The target is a carboxypeptidase regulatory-like domain-containing protein from Mycobacteriaceae.

Target sequence: MVGISFRDSAGRPMAGAVISIAAAPGEVHDIAMVADDWGEIVIAAPVAGDYRFLVSYTGRTFHATAHIAKGQEQLTVTAD

Starting nanobody binder, numbered sequentially: QVQLQESGGGLVQAGGSLRLSCKASGITVSDYVMTWYRQAPGKERELVALIDTAGSSDTVDSVKGRFTISRDNVQNTVYLEMNNLKPEDTAVYYCNALDLRTKENYWGQGTQVTVSS

All structures and outcomes here are computed predictions, and no binding was measured.

What does S56G, in the binder's CDR2, do?

Result: It ranks lower than the starting design. The binder's Ser56 rests against target Arg60 and hydrogen-bonds to target Thr61, including its backbone. Glycine gives up the hydroxyl and loosens the chain, which may explain why the variant has no reliable placement.

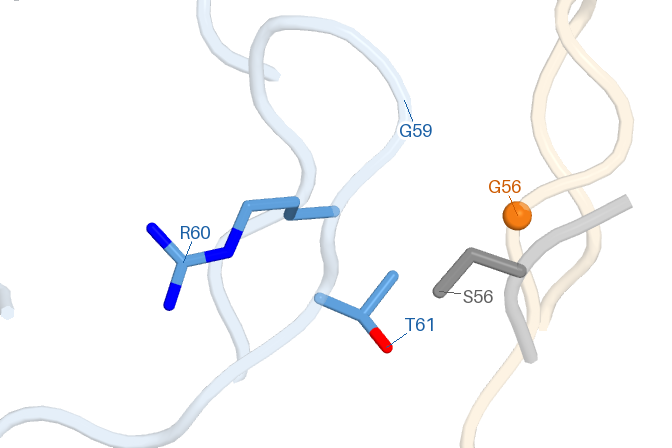
S56G near target Gly59, Arg60 and Thr61, with the old side chain gray, the new one orange and target residues blue. Dashes in these pictures mark polar contacts in a single prediction; the discussion ignores those that don't recur across predictions.

How does S57D, next along CDR2, fare?

Result: It underperforms in silico, and its binding mode is uncertain. The binder's Ser57 bonds to target Thr61 through its own backbone. Aspartate could in principle do the same, so its charge or shape may be the difficulty.

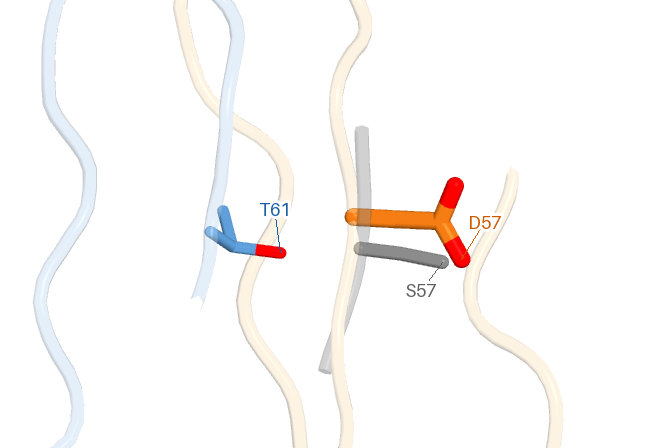
S57D beside target Thr61.

What happens with S56D?

Result: The predicted effect is negative, with no dependable pose. Aspartate might seem a match for target Arg60, but it cannot donate a hydrogen bond as serine's hydroxyl can, which may matter beside target Thr61.

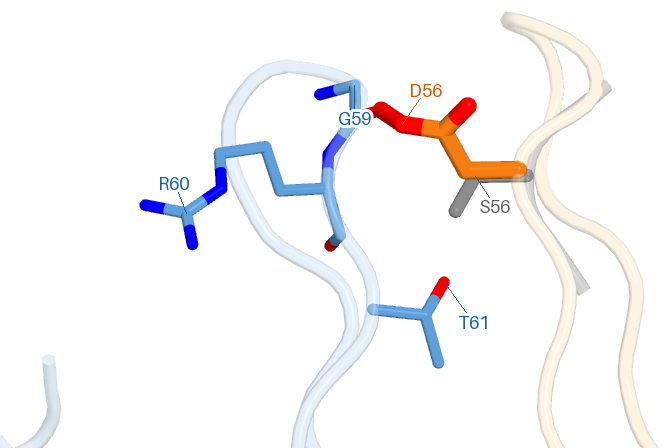
S56D with target Gly59, Arg60 and Thr61.

What about V29A+T53P+S57F+K103Q, spanning all three CDRs?

Result: This is expected to be a weaker binder, and it cannot be placed reliably. The binder's Val29 and Thr53 have no consistent target contacts, whereas its Ser57 bonds to target Thr61 and its Lys103 lies against target Val34. No one change can be blamed.

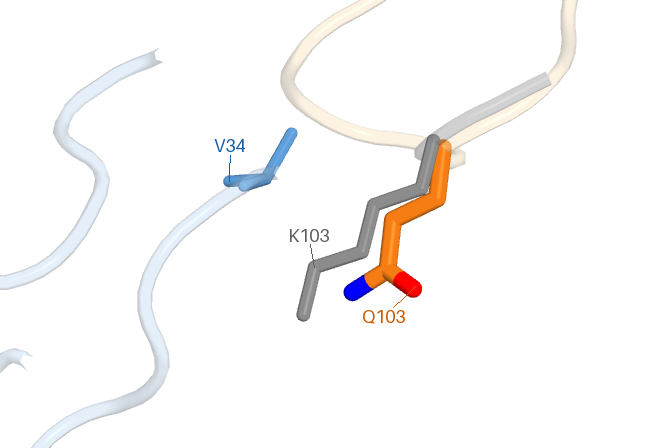
K103Q near target Val34, laid onto the earlier design's pose.

How does V29A+D58N+K103T+N105Y compare?

Result: The set is predicted to diminish binding. It alters the binder's Asp58, which touches target Leu54, and shortens the side chain at 103 that reaches target Val34. Binder positions 29 and 105 have no regular contacts to lose. Without a trustworthy pose, the cause stays open.

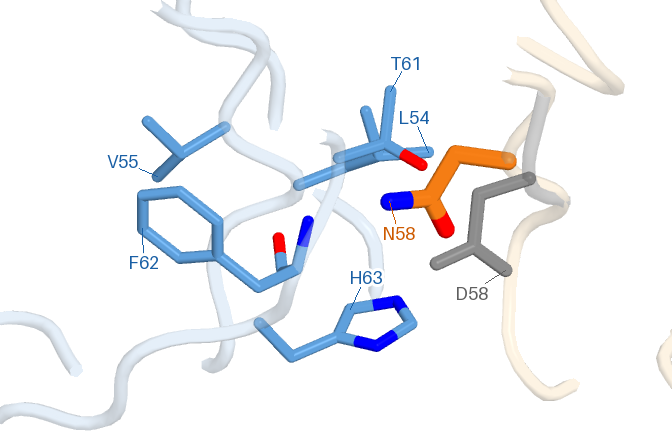
D58N near target Leu54, Thr61 and His63, laid onto the earlier design's pose.

What does L100I, in CDR3, do?

Result: The ranking is essentially unchanged. Both side chains only graze target Val18 and Val34, so their shape seems to matter little. The binder's Val33 gains contact with target Val18, but the starting design stays.

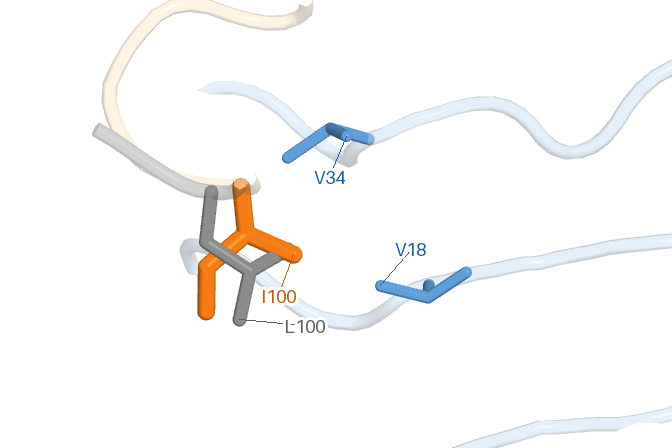
L100I with target Val18 and Val34.

And L98D, in the same loop?

Result: It ranks lower, and its placement is unresolved. The binder's Leu98 sits against target Val18. Aspartate would replace that hydrophobic contact with a charge that is probably costly to bury.

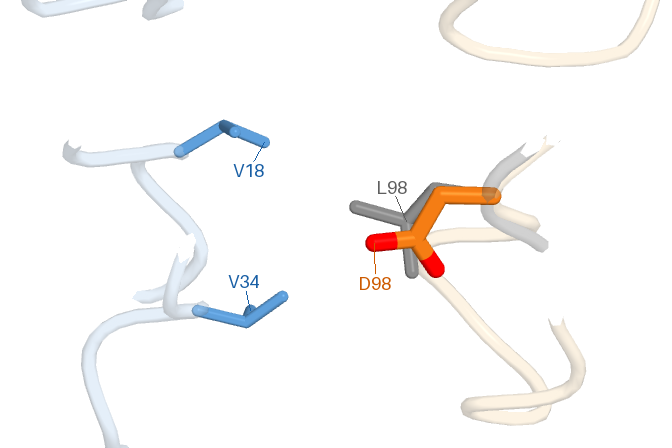
L98D near target Val18 and Val34, laid onto the earlier design's pose.

What follows from D58G, in CDR2?

Result: It outperforms the starting design in silico and becomes the best design so far. The binder's Asp58 lies against target Leu54, while glycine only brushes Leu54 and Thr61. The binder's Asp61 also loses some packing with target Arg52. The benefit plausibly comes from taking a charged side chain away from a hydrophobic one.

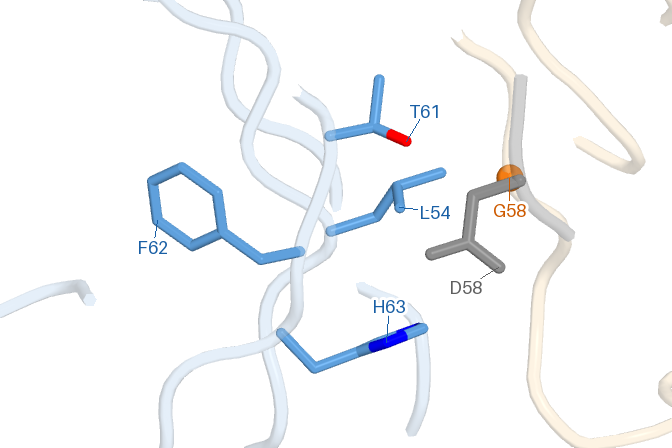
D58G with target Leu54, Thr61, Phe62 and His63.

What does K103R, in CDR3, do on this background?

Result: The predicted effect is neutral, and the change is not kept. Arginine, long and positive like lysine, lies against target Val34 in the same way. The binder's Asp61 regains its packing with target Arg52, to no evident benefit.

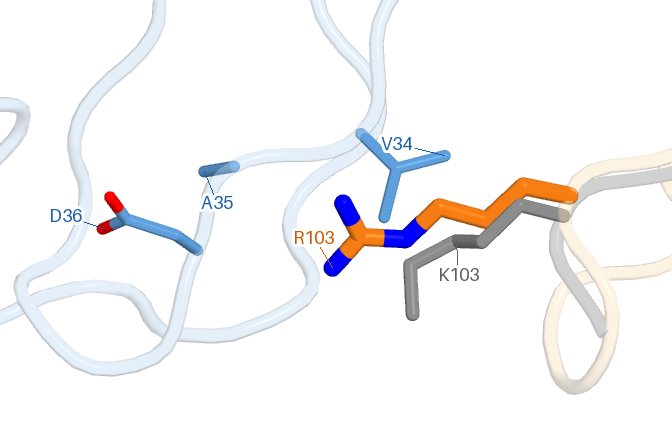
K103R with target Val34, Ala35 and Asp36.

How does S56M+G58S+L98I+L100W fare?

Result: It ranks far lower, with no credible pose. The binder loses its Ser56 hydroxyl at target Thr61 and regains a side chain near target Leu54, while both leucines skirting target Val18 and Val34 are reshaped. Position 56 has already proved sensitive, but any of these could contribute.

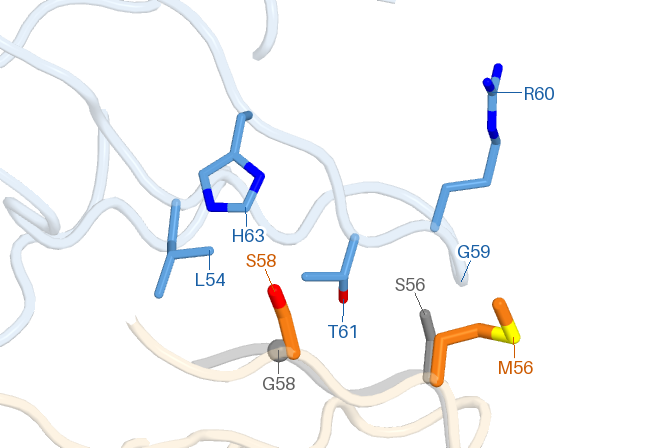
S56M+G58S near target Leu54, Arg60 and Thr61.

What comes of D52N+A54S+K103R+N105H?

Result: The set is predicted to boost binding and is carried forward whole. The binder's Asn52 keeps aspartate's hydrogen bond to target Ser56, and its Ser54 meets target Gly59 more fully than alanine does. Its Arg103 stays on target Val34 and adds a bond to the backbone of target Ala35.

Where the binder's Asn105 has no lasting contact, histidine lies against target Ile31 and Ala32 and bonds to the Ala32 backbone. The binder's Asp61 loses packing with target Ala22. His105 is a plausible contributor, but this round cannot divide the credit.

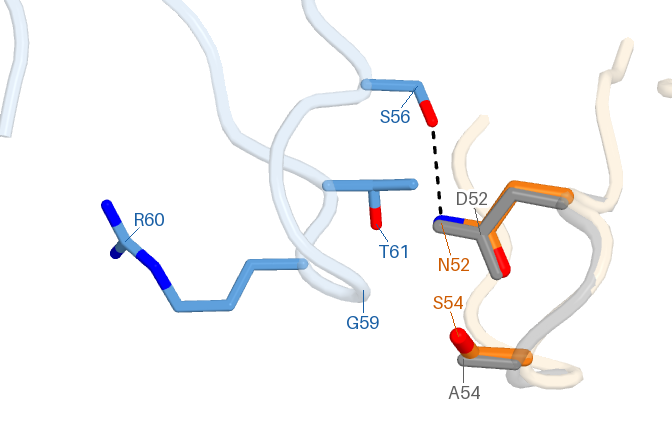
D52N+A54S with target Ser56, Gly59, Arg60 and Thr61.

What does G58D, restoring the original residue, do?

Result: It underperforms by a wide margin in silico. The binder's Asp58 again presses on target Leu54, and its Leu50 now does too. Extra contact is evidently not enough: glycine beats aspartate on both backgrounds, suggesting that this spot dislikes the charge, the bulk or both.

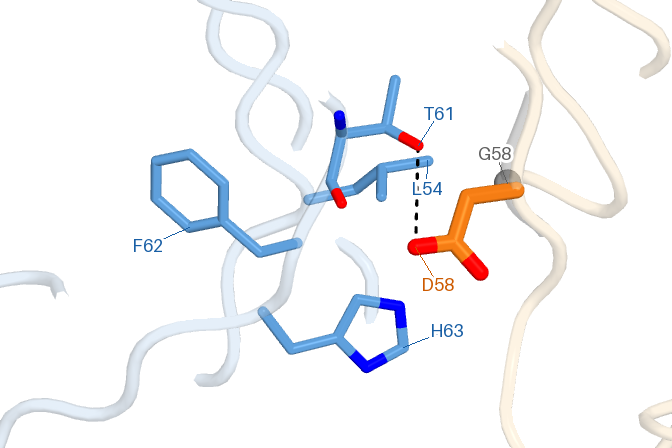
G58D with target Leu54, Thr61, Phe62 and His63.

What about S54A, another reversal?

Result: It is expected to be a stronger binder and becomes the best design so far. Both residues sit against target Gly59, so the contacts do not explain the gain. Serine was apparently not what helped the earlier set of changes.

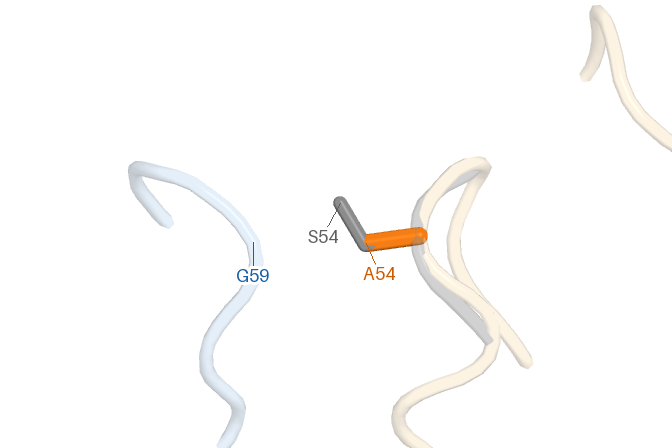
S54A beside target Gly59.

How does L50Y, in CDR2, fare?

Result: The predicted effect is strongly negative, and no pose is convincing. The binder's Leu50 lightly touches target Val18, Leu54, Ser56 and Thr61. With those neighbours around it, there may be no room for tyrosine's ring.

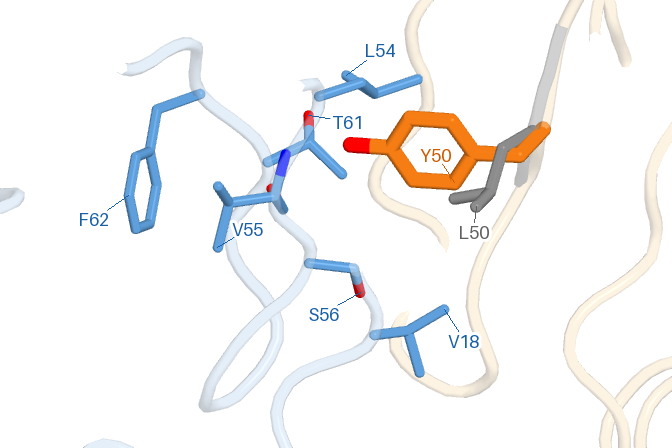
L50Y near target Val18, Leu54, Ser56 and Thr61, laid onto the earlier design's pose.

What happens with H105V, in CDR3?

Result: It is predicted to diminish binding sharply. Valine keeps neither histidine's packing with target Ile31 and Ala32 nor its bond to the Ala32 backbone. Elsewhere, the binder's Val33 leaves target Val18, and its Glu44 loses both packing and a backbone bond with target Glu27. Histidine's reach and polar ring may therefore steady the wider interface.

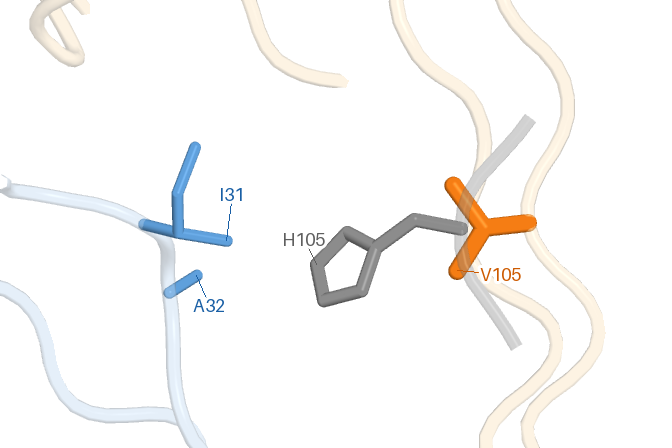
H105V with target Ile31 and Ala32.

How does A54W+S57H+T59I+R103N compare?

Result: It is expected to be a much weaker binder, with its position on the target uncertain. Tryptophan adds bulk beside target Gly59, and asparagine shortens the reach toward target Val34. The binder's Ser57 and Thr59, whose backbones bond to target Thr61 and His63, change too. These effects cannot be separated.

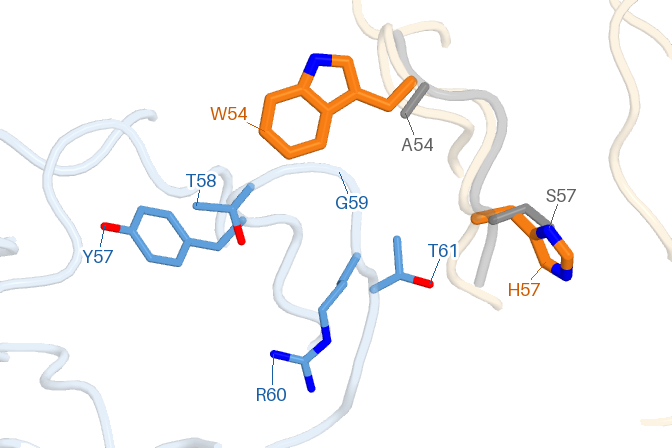
A54W+S57H near target Gly59, Arg60 and Thr61, laid onto the earlier design's pose.

What about S56Q+S57G+G58N+R103Y?

Result: This variant ranks far lower and lacks a reliable pose. It rewrites the CDR2 stretch facing target Leu54, Arg60 and Thr61, and replaces the arginine on target Val34. Losing the binder's Ser56 and Gly58 fits earlier setbacks, though neither is isolated here.

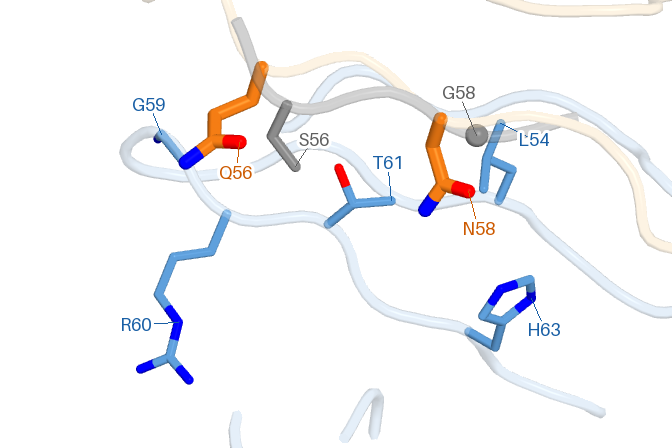
S56Q+G58N near target Leu54, Arg60 and Thr61.

What does S57T do?

Result: It performs about the same in silico and is not kept. Threonine preserves the backbone bond to target Thr61. Given the earlier result with aspartate, a small, neutral hydroxyl residue seems to suit this position.

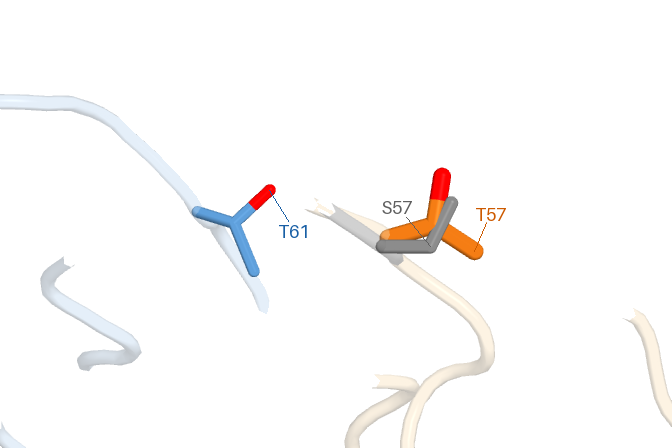
S57T beside target Thr61.

The best design overall carries D52N+D58G+K103R+N105H. It ranks far higher than the start, and its predicted interface is moderately confident.

Final sequence: QVQLQESGGGLVQAGGSLRLSCKASGITVSDYVMTWYRQAPGKERELVALINTAGSSGTVDSVKGRFTISRDNVQNTVYLEMNNLKPEDTAVYYCNALDLRTREHYWGQGTQVTVSS

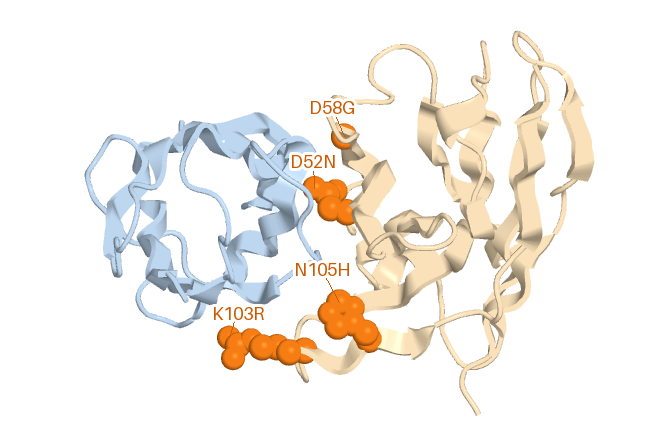
The final complex, with the target pale blue, the binder pale orange and side chains that differ from the start as orange spheres.

Against this target, the predictions favor a compact CDR2 that hydrogen-bonds along target Thr61 and His63 through binder residues 56, 57 and 59. That means serine at 56, serine or threonine at 57, glycine at 58 and alanine at 54. Asn52 bonds to target Ser56, though its advantage over aspartate is never tested alone.

In CDR3, the predictions favor hydrophobic Leu98 against target Val18 and Val34, a long lysine or arginine at 103 over Val34, and His105 reaching target Ile31 and Ala32. Position 100 accepts leucine or isoleucine.

The framework supplies contacts that no round changes directly. The binder's Tyr37 and Trp107 meet target Ile31, with Tyr37 also bonding to the Ala32 backbone. Its Glu44 holds the target loop from Glu27 to His29, and its Asp61 forms a salt bridge with target Arg52.

The predictions argue against aspartate at binder positions 56, 57, 58 and 98, glycine at 56, tyrosine in place of Leu50, and valine in place of His105.